Target, a lipocalin-like domain-containing protein: MRQIFPFMLLLMLWSCKKTAVAEADLQYLNGYWEIAEVEFPDGSKKQYSVNPSIDFIKLKDGEGFRKKMQPQFDGSYDTSNDTEFFTVSENQETYTLRYKNEFSEWEEKLVSVDSLSFSVTNEEGVTYSYKRFQPIKIPK

Starting design, a 68-residue minibinder: EDEFEKKIKYLIYQYLKEEFGDDNYEVDVYFKKGIIRIDIKYKNDPSYKLDKDQQILLYRYLQKQLQQ

The site combines target strand residues, including E34, Q70 to Q72 and D78, with loops bearing P52, F73 and the stretch from F133 to P139. The binder lays its second helix across this surface, with further contacts from its first helix, two strands and a loop. All complexes here are modeled, so every structure and binding outcome is a prediction rather than a measurement.

Each candidate carries substitutions in the binder and is compared with the reference, the best design so far.

Problem: What follows from I36→F and I38→M in the second strand, with L57→R and K64→R in the second helix?

Solution: The calculation strongly disfavors this candidate, which finds no reliable placement. In the reference, binder I36 and I38 both lie against target F73, and L57 covers target P52. Reshaping the first pair or charging the last could spoil these nonpolar fits.

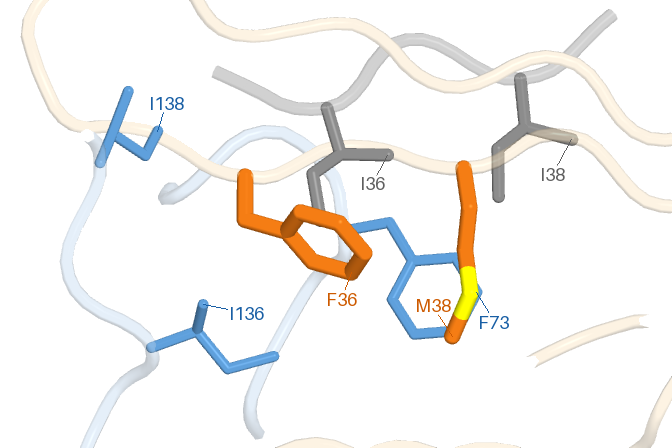
I36→F and I38→M near target F73, I136 and I138, with old side chains gray, new ones orange and target residues blue. Each close-up shows one of several predicted models, with close polar atoms joined by dashes; only those that persist from model to model count as bonds in the text.

Problem: How do F31→P, I38→V, I56→L and L57→Y fare?

Solution: They give a poorer predicted binder. Binder L56 adds contact with target P71, and Y57 with target V50, but P31 only grazes target I138, and binder R60 loses nonpolar contacts. Proline also lacks the backbone NH used in strand pairing, a possible further cost.

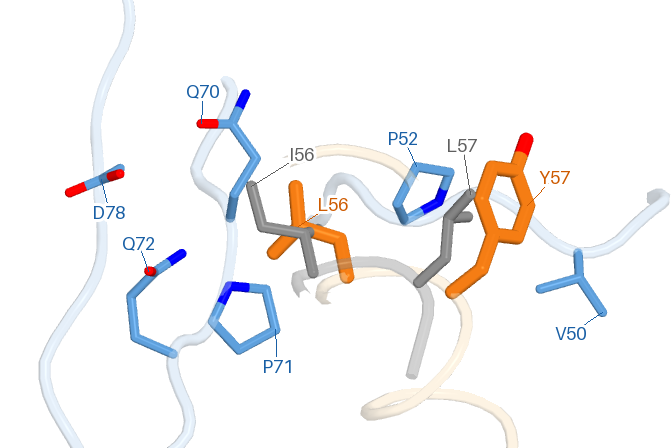
I56→L and L57→Y near target V50, P52, Q70 and P71.

Problem: What about G34→Y and I35→A, both in a binder loop?

Solution: This candidate is predicted to bind more tightly and becomes the reference. A35 still touches target D74, Y34 brushes target F73, D74, G75 and I138, and binder K52 settles against target D78. Such modest changes do not clearly explain the gain.

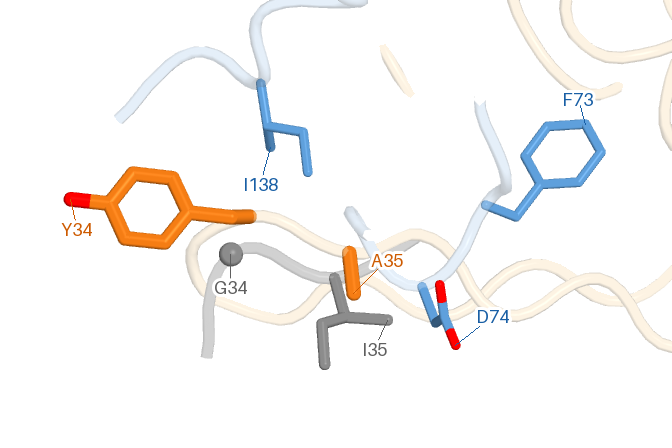
I35→A and G34→Y near target F73, D74 and I138.

Problem: Do I36→L, Y59→L and K64→G help or hurt?

Solution: Predicted binding is far weaker, and no dependable complex emerges. Binder Y59 normally lies among target P71, Q72, F73 and I136 and hydrogen-bonds to the I136 backbone, which a leucine side chain cannot do. Glycine also removes binder K64's salt bridge to target E34.

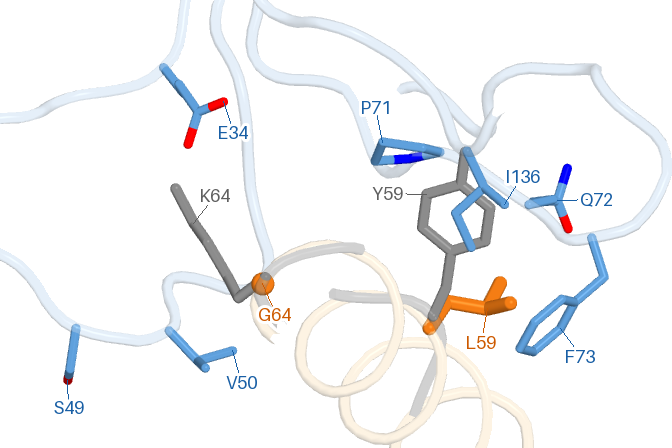
Y59→L and K64→G laid onto the reference pose, near target E34, P71, F73 and I136.

Problem: What happens with Y13→K in the first helix and D53→T, Q55→N and I56→S in the second?

Solution: The calculation favors the set, and all four are carried forward. Binder S56 keeps isoleucine's contacts with target P52 and Q70 while adding hydrogen bonds to Q72 and the P71 backbone. T53, unlike the aspartate, touches target P52 and hydrogen-bonds to Q70. N55 rests against target F73, while K13 stays clear of the interface. Short polar side chains seem suited to this partly polar strand, though none is tested alone.

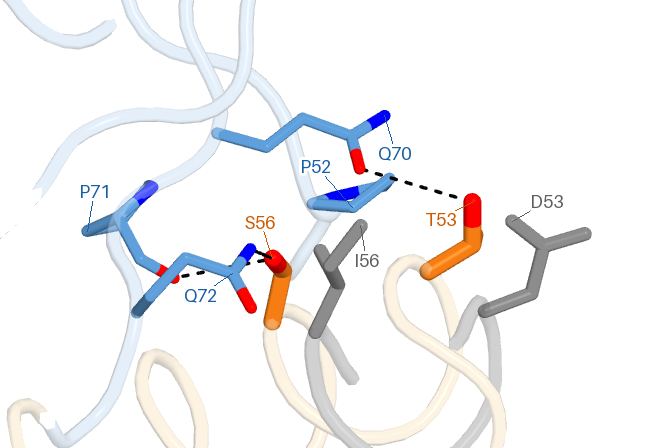
I56→S and D53→T near target P52, Q70, P71 and Q72.

Problem: How does the second helix take two tyrosines, S56→Y and K64→Y?

Solution: The candidate is predicted to bind more weakly. Binder Y56 trades serine's hydrogen bonds for others to the backbone of target N51 and S53, and its neighbors T53 and L57 lose touch with target P52, perhaps through crowding. Y64 gives up the salt bridge to target E34 and gains no lasting contact.

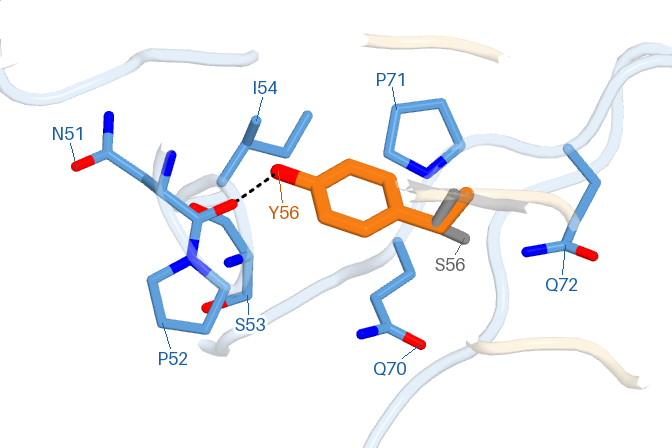
S56→Y near target N51, P52, S53, Q70 and P71.

Problem: What is the effect of F31→I, K33→R, I38→W and T53→K?

Solution: This is a much poorer predicted binder. The pose shifts, W38 loses target F73, and K53 loses target P52 and Q70. I31 and R33 contact target I138 much as their predecessors do, but the backbone hydrogen bond between binder I36 and target F73 disappears. Tryptophan may be too large for its place.

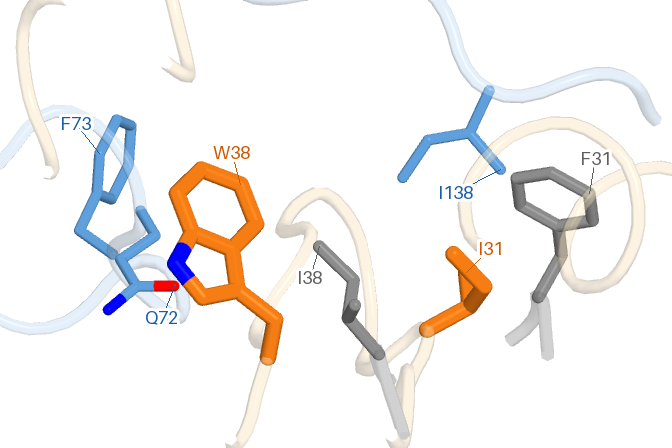
I38→W and F31→I near target Q72, F73 and I138.

Problem: Where do F31→L, A35→L and Y59→R lead?

Solution: The calculation heavily disfavors them and yields no trustworthy pose. Binder F31 and A35 touch target I138 and D74 in the reference. The likelier trouble is at 59, where arginine would bring a charge among target F73, F133 and I136.

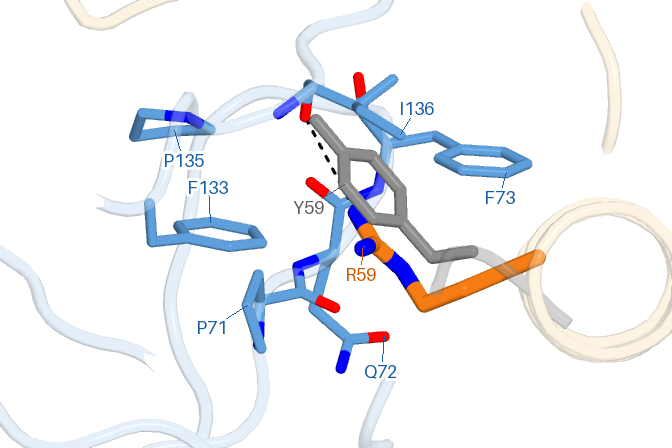
Y59→R near target P71, F73, F133 and I136.

Problem: Can the nonpolar substitutions I38→F, L58→I and Y59→L be accommodated?

Solution: Predicted binding is much weaker, with no settled arrangement of the chains. All three original binder residues touch target F73. Being hydrophobic is apparently not enough, and shape or the tyrosine hydroxyl may matter too.

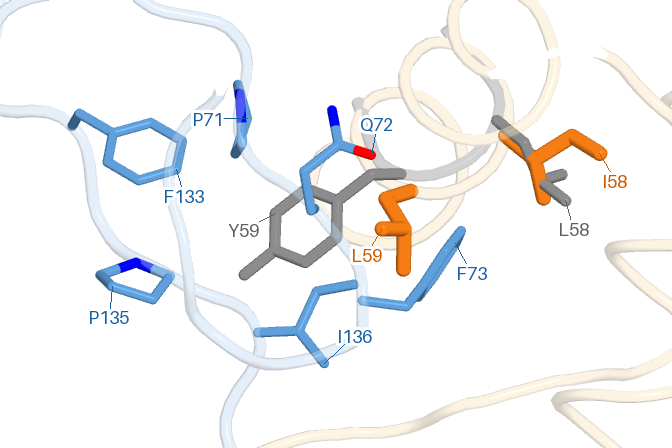
Y59→L and L58→I laid onto the reference pose, near target P71, F73 and I136.

Problem: What comes of F4→L, I38→V and R60→F?

Solution: The candidate is disfavored by the calculation. Binder F60 spreads over target P52, I54, P71 and F133 but forfeits arginine's salt bridge to target E34 and its hydrogen bonds to the target backbone. V38 keeps target F73, L4 loses target I138, and binder K52's salt bridge to target D78 breaks. The new ring's contacts apparently do not offset the combined losses.

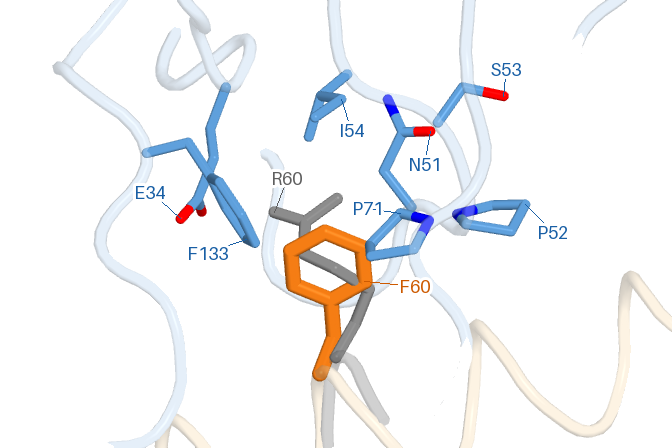
R60→F near target E34, P52, I54, P71 and F133.

Problem: How does the second helix respond to K52→R, N55→L, L57→E and Y59→N?

Solution: The result is a far poorer predicted binder that cannot be placed reliably. Asparagine is probably too short to span the target surface that tyrosine covers, from P71 to I136, and glutamate sets a charge beside nonpolar target P52. The binder's contacts with target D78 and F73, through 52 and 55, are also at stake.

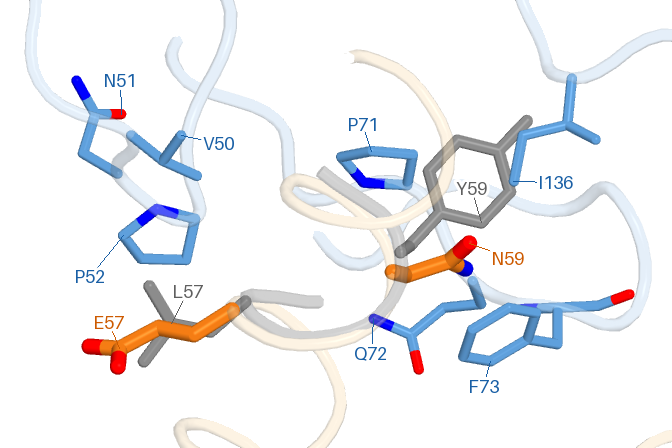
Y59→N and L57→E laid onto the reference pose, near target P52, P71, F73 and I136.

Problem: What do the smaller side chains of F4→L and Q63→S do?

Solution: Together they are predicted to weaken binding. Binder S63 keeps a hydrogen bond to the backbone of target Q134 but loses target E34 and F133, probably for lack of reach. Binder K64 also loses its salt bridge to target E34, and L4 retains target P139 but not I138.

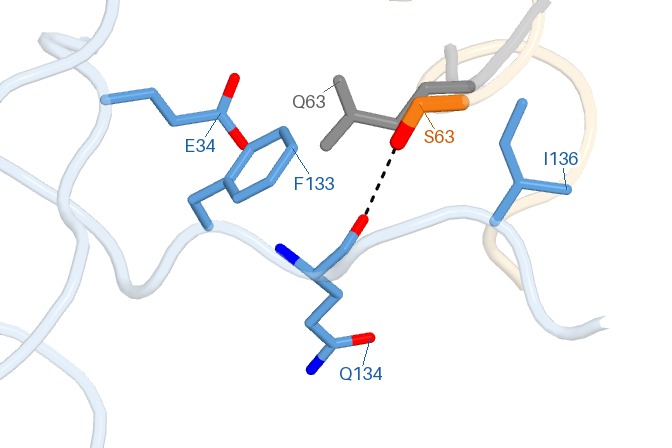
Q63→S near target E34, F133 and Q134.

Problem: And the larger side chains of F4→Y, K52→R and L62→Y?

Solution: These are strongly disfavored by the calculation. The binder shifts, Y4 leaves target I138 and P139, R52 loses the salt bridge to target D78, and Y62 keeps target F73 but not I136. Each substitution looks chemically mild, yet together they may overfill a close fit.

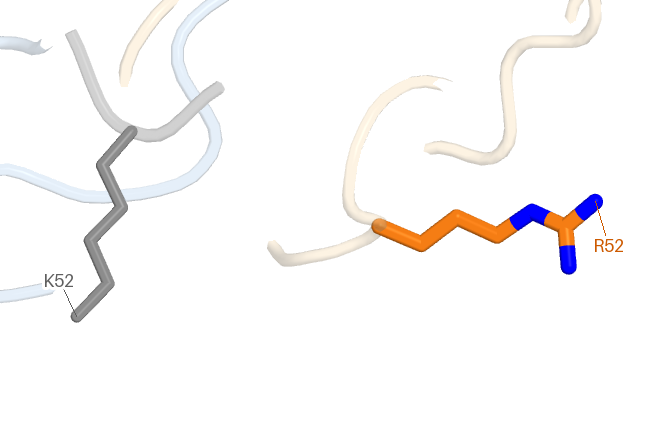
K52→R with the old binder laid onto the new pose, and no target residue close enough to draw.

Problem: What should we expect from F4→H, L57→P, Y59→W and R60→K?

Solution: This candidate is predicted to bind far more weakly and has no credible pose. Proline at 57 likely distorts the binder helix where it meets target N51 and P52. The other substitutions alter residues that touch target P139, F73 and E34, so tryptophan cannot be judged separately.

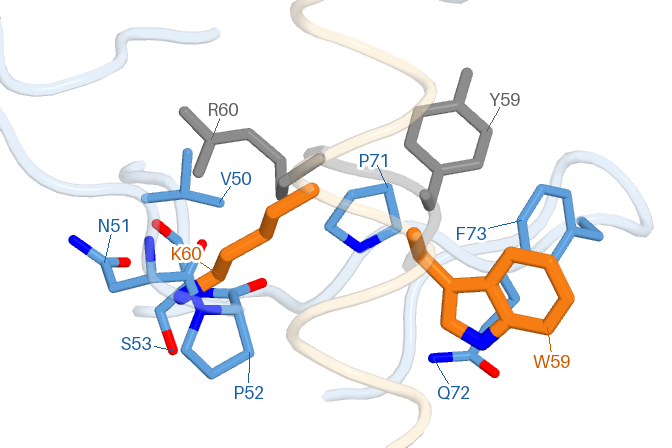
Y59→W and R60→K laid onto the reference pose, near target N51, P52, P71 and F73.

Problem: How does I38→V do alongside L57→M and R60→M?

Solution: The trio makes a better predicted binder and is adopted as the reference. Binder V38 keeps target F73, and M57 lies against target V50 and P52. M60 gives up the salt bridge to target E34 and nestles among I54, P71 and F133. Binder N55 and S56 gain hydrogen bonds to the backbone of target F73 and P52, respectively, though S56 loses its bond to Q72. Flexible methionine may fit this nonpolar patch better than a rigid phenylalanine, but the credit belongs to the set.

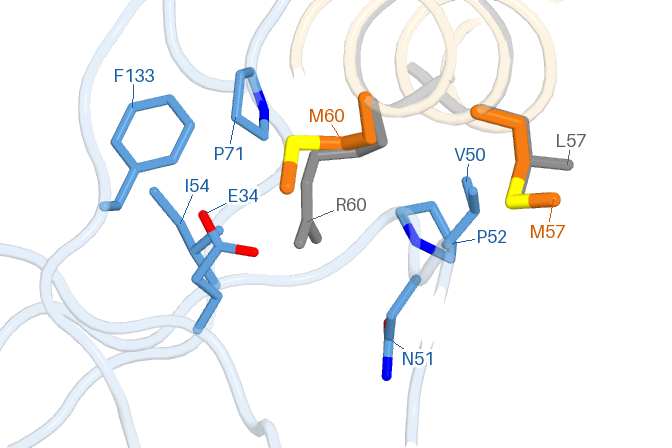
R60→M and L57→M near target E34, V50, P52, I54, P71 and F133.

Problem: What results from Y34→L, A35→E, I36→F and M60→A?

Solution: Predicted binding becomes much weaker. Binder F36 keeps isoleucine's nonpolar partners but loses the backbone hydrogen bond to target F73. E35 puts a negative charge beside target D74, and A60 no longer reaches target I54, P71 or F133. Any of these could contribute, while L34, like the tyrosine, makes only glancing contact.

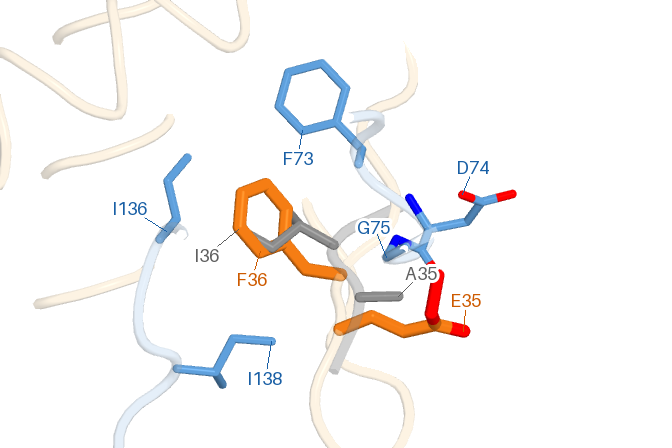
I36→F and A35→E near target F73, D74, I136 and I138.

Problem: What is the verdict on F4→L, K33→G, K52→M and L58→G?

Solution: The calculation disfavors them sharply and cannot position the binder with confidence. Methionine removes the positive charge beside target D78. Glycine at 58 removes a side chain that touches target F73, and it may also loosen the binder helix.

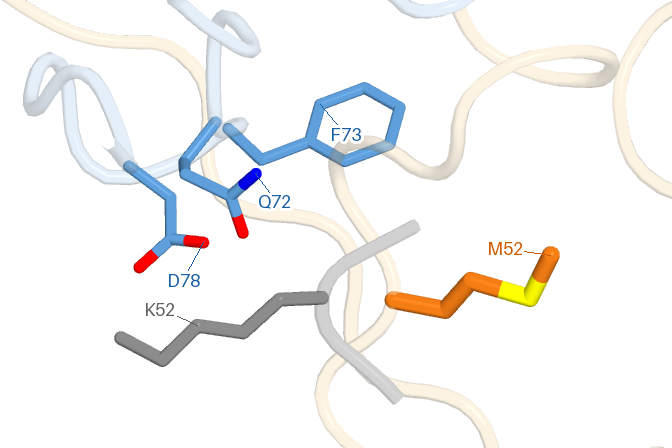
K52→M laid onto the reference pose, near target Q72, F73 and D78.

Problem: How do E26→D, N55→S, M57→D and Q63→S compare with the reference?

Solution: They make a poorer predicted binder. D26 lies away from the interface, but S55 loses the hydrogen bond to the backbone of target F73, D57 merely skims target V50 and P52, and S63 loses target E34 and I136. The shorter side chains seem to fall short of their partners.

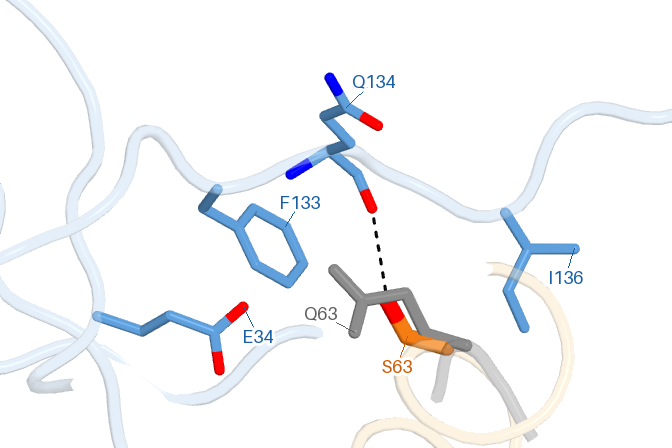
Q63→S near target E34, Q134 and I136.

The best design overall carries Y13→K, G34→Y, I35→A, I38→V, D53→T, Q55→N, I56→S, L57→M and R60→M. It is a far better predicted binder than the start, and its interface is modeled with confidence.

Final design: EDEFEKKIKYLIKQYLKEEFGDDNYEVDVYFKKYAIRVDIKYKNDPSYKLDKTQNSMLYMYLQKQLQQ

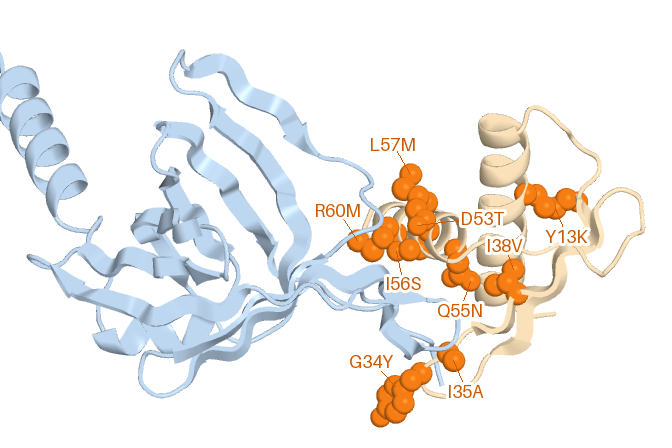
The final complex, with the target pale blue, the binder pale orange and side chains that differ from the start as orange spheres.

What does this target want? Substitutions always come in groups here, so each preference is an inference. The predictions favor a close nonpolar fit around target F73 and I136, built from binder I36 with its backbone hydrogen bond, valine or isoleucine at 38, L58, L62 and Y59. Every candidate that replaces Y59 loses its reliable pose. Binder F4 and F31 extend this surface to target P139 and I138.

Along the second helix, the predictions favor short polar residues at 53, 55 and 56 to hydrogen-bond with the target from Q70 to F73, and methionines at 57 and 60 to cover the nonpolar patch around target P52 and P71. They also favor keeping binder K52 near target D78, and Q63 and K64 within reach of target E34. They weigh against aromatic bulk at binder positions 36, 38 and 56, charge at 57, an acid facing target D74, a shortened side chain at 63, and proline or glycine in this helix.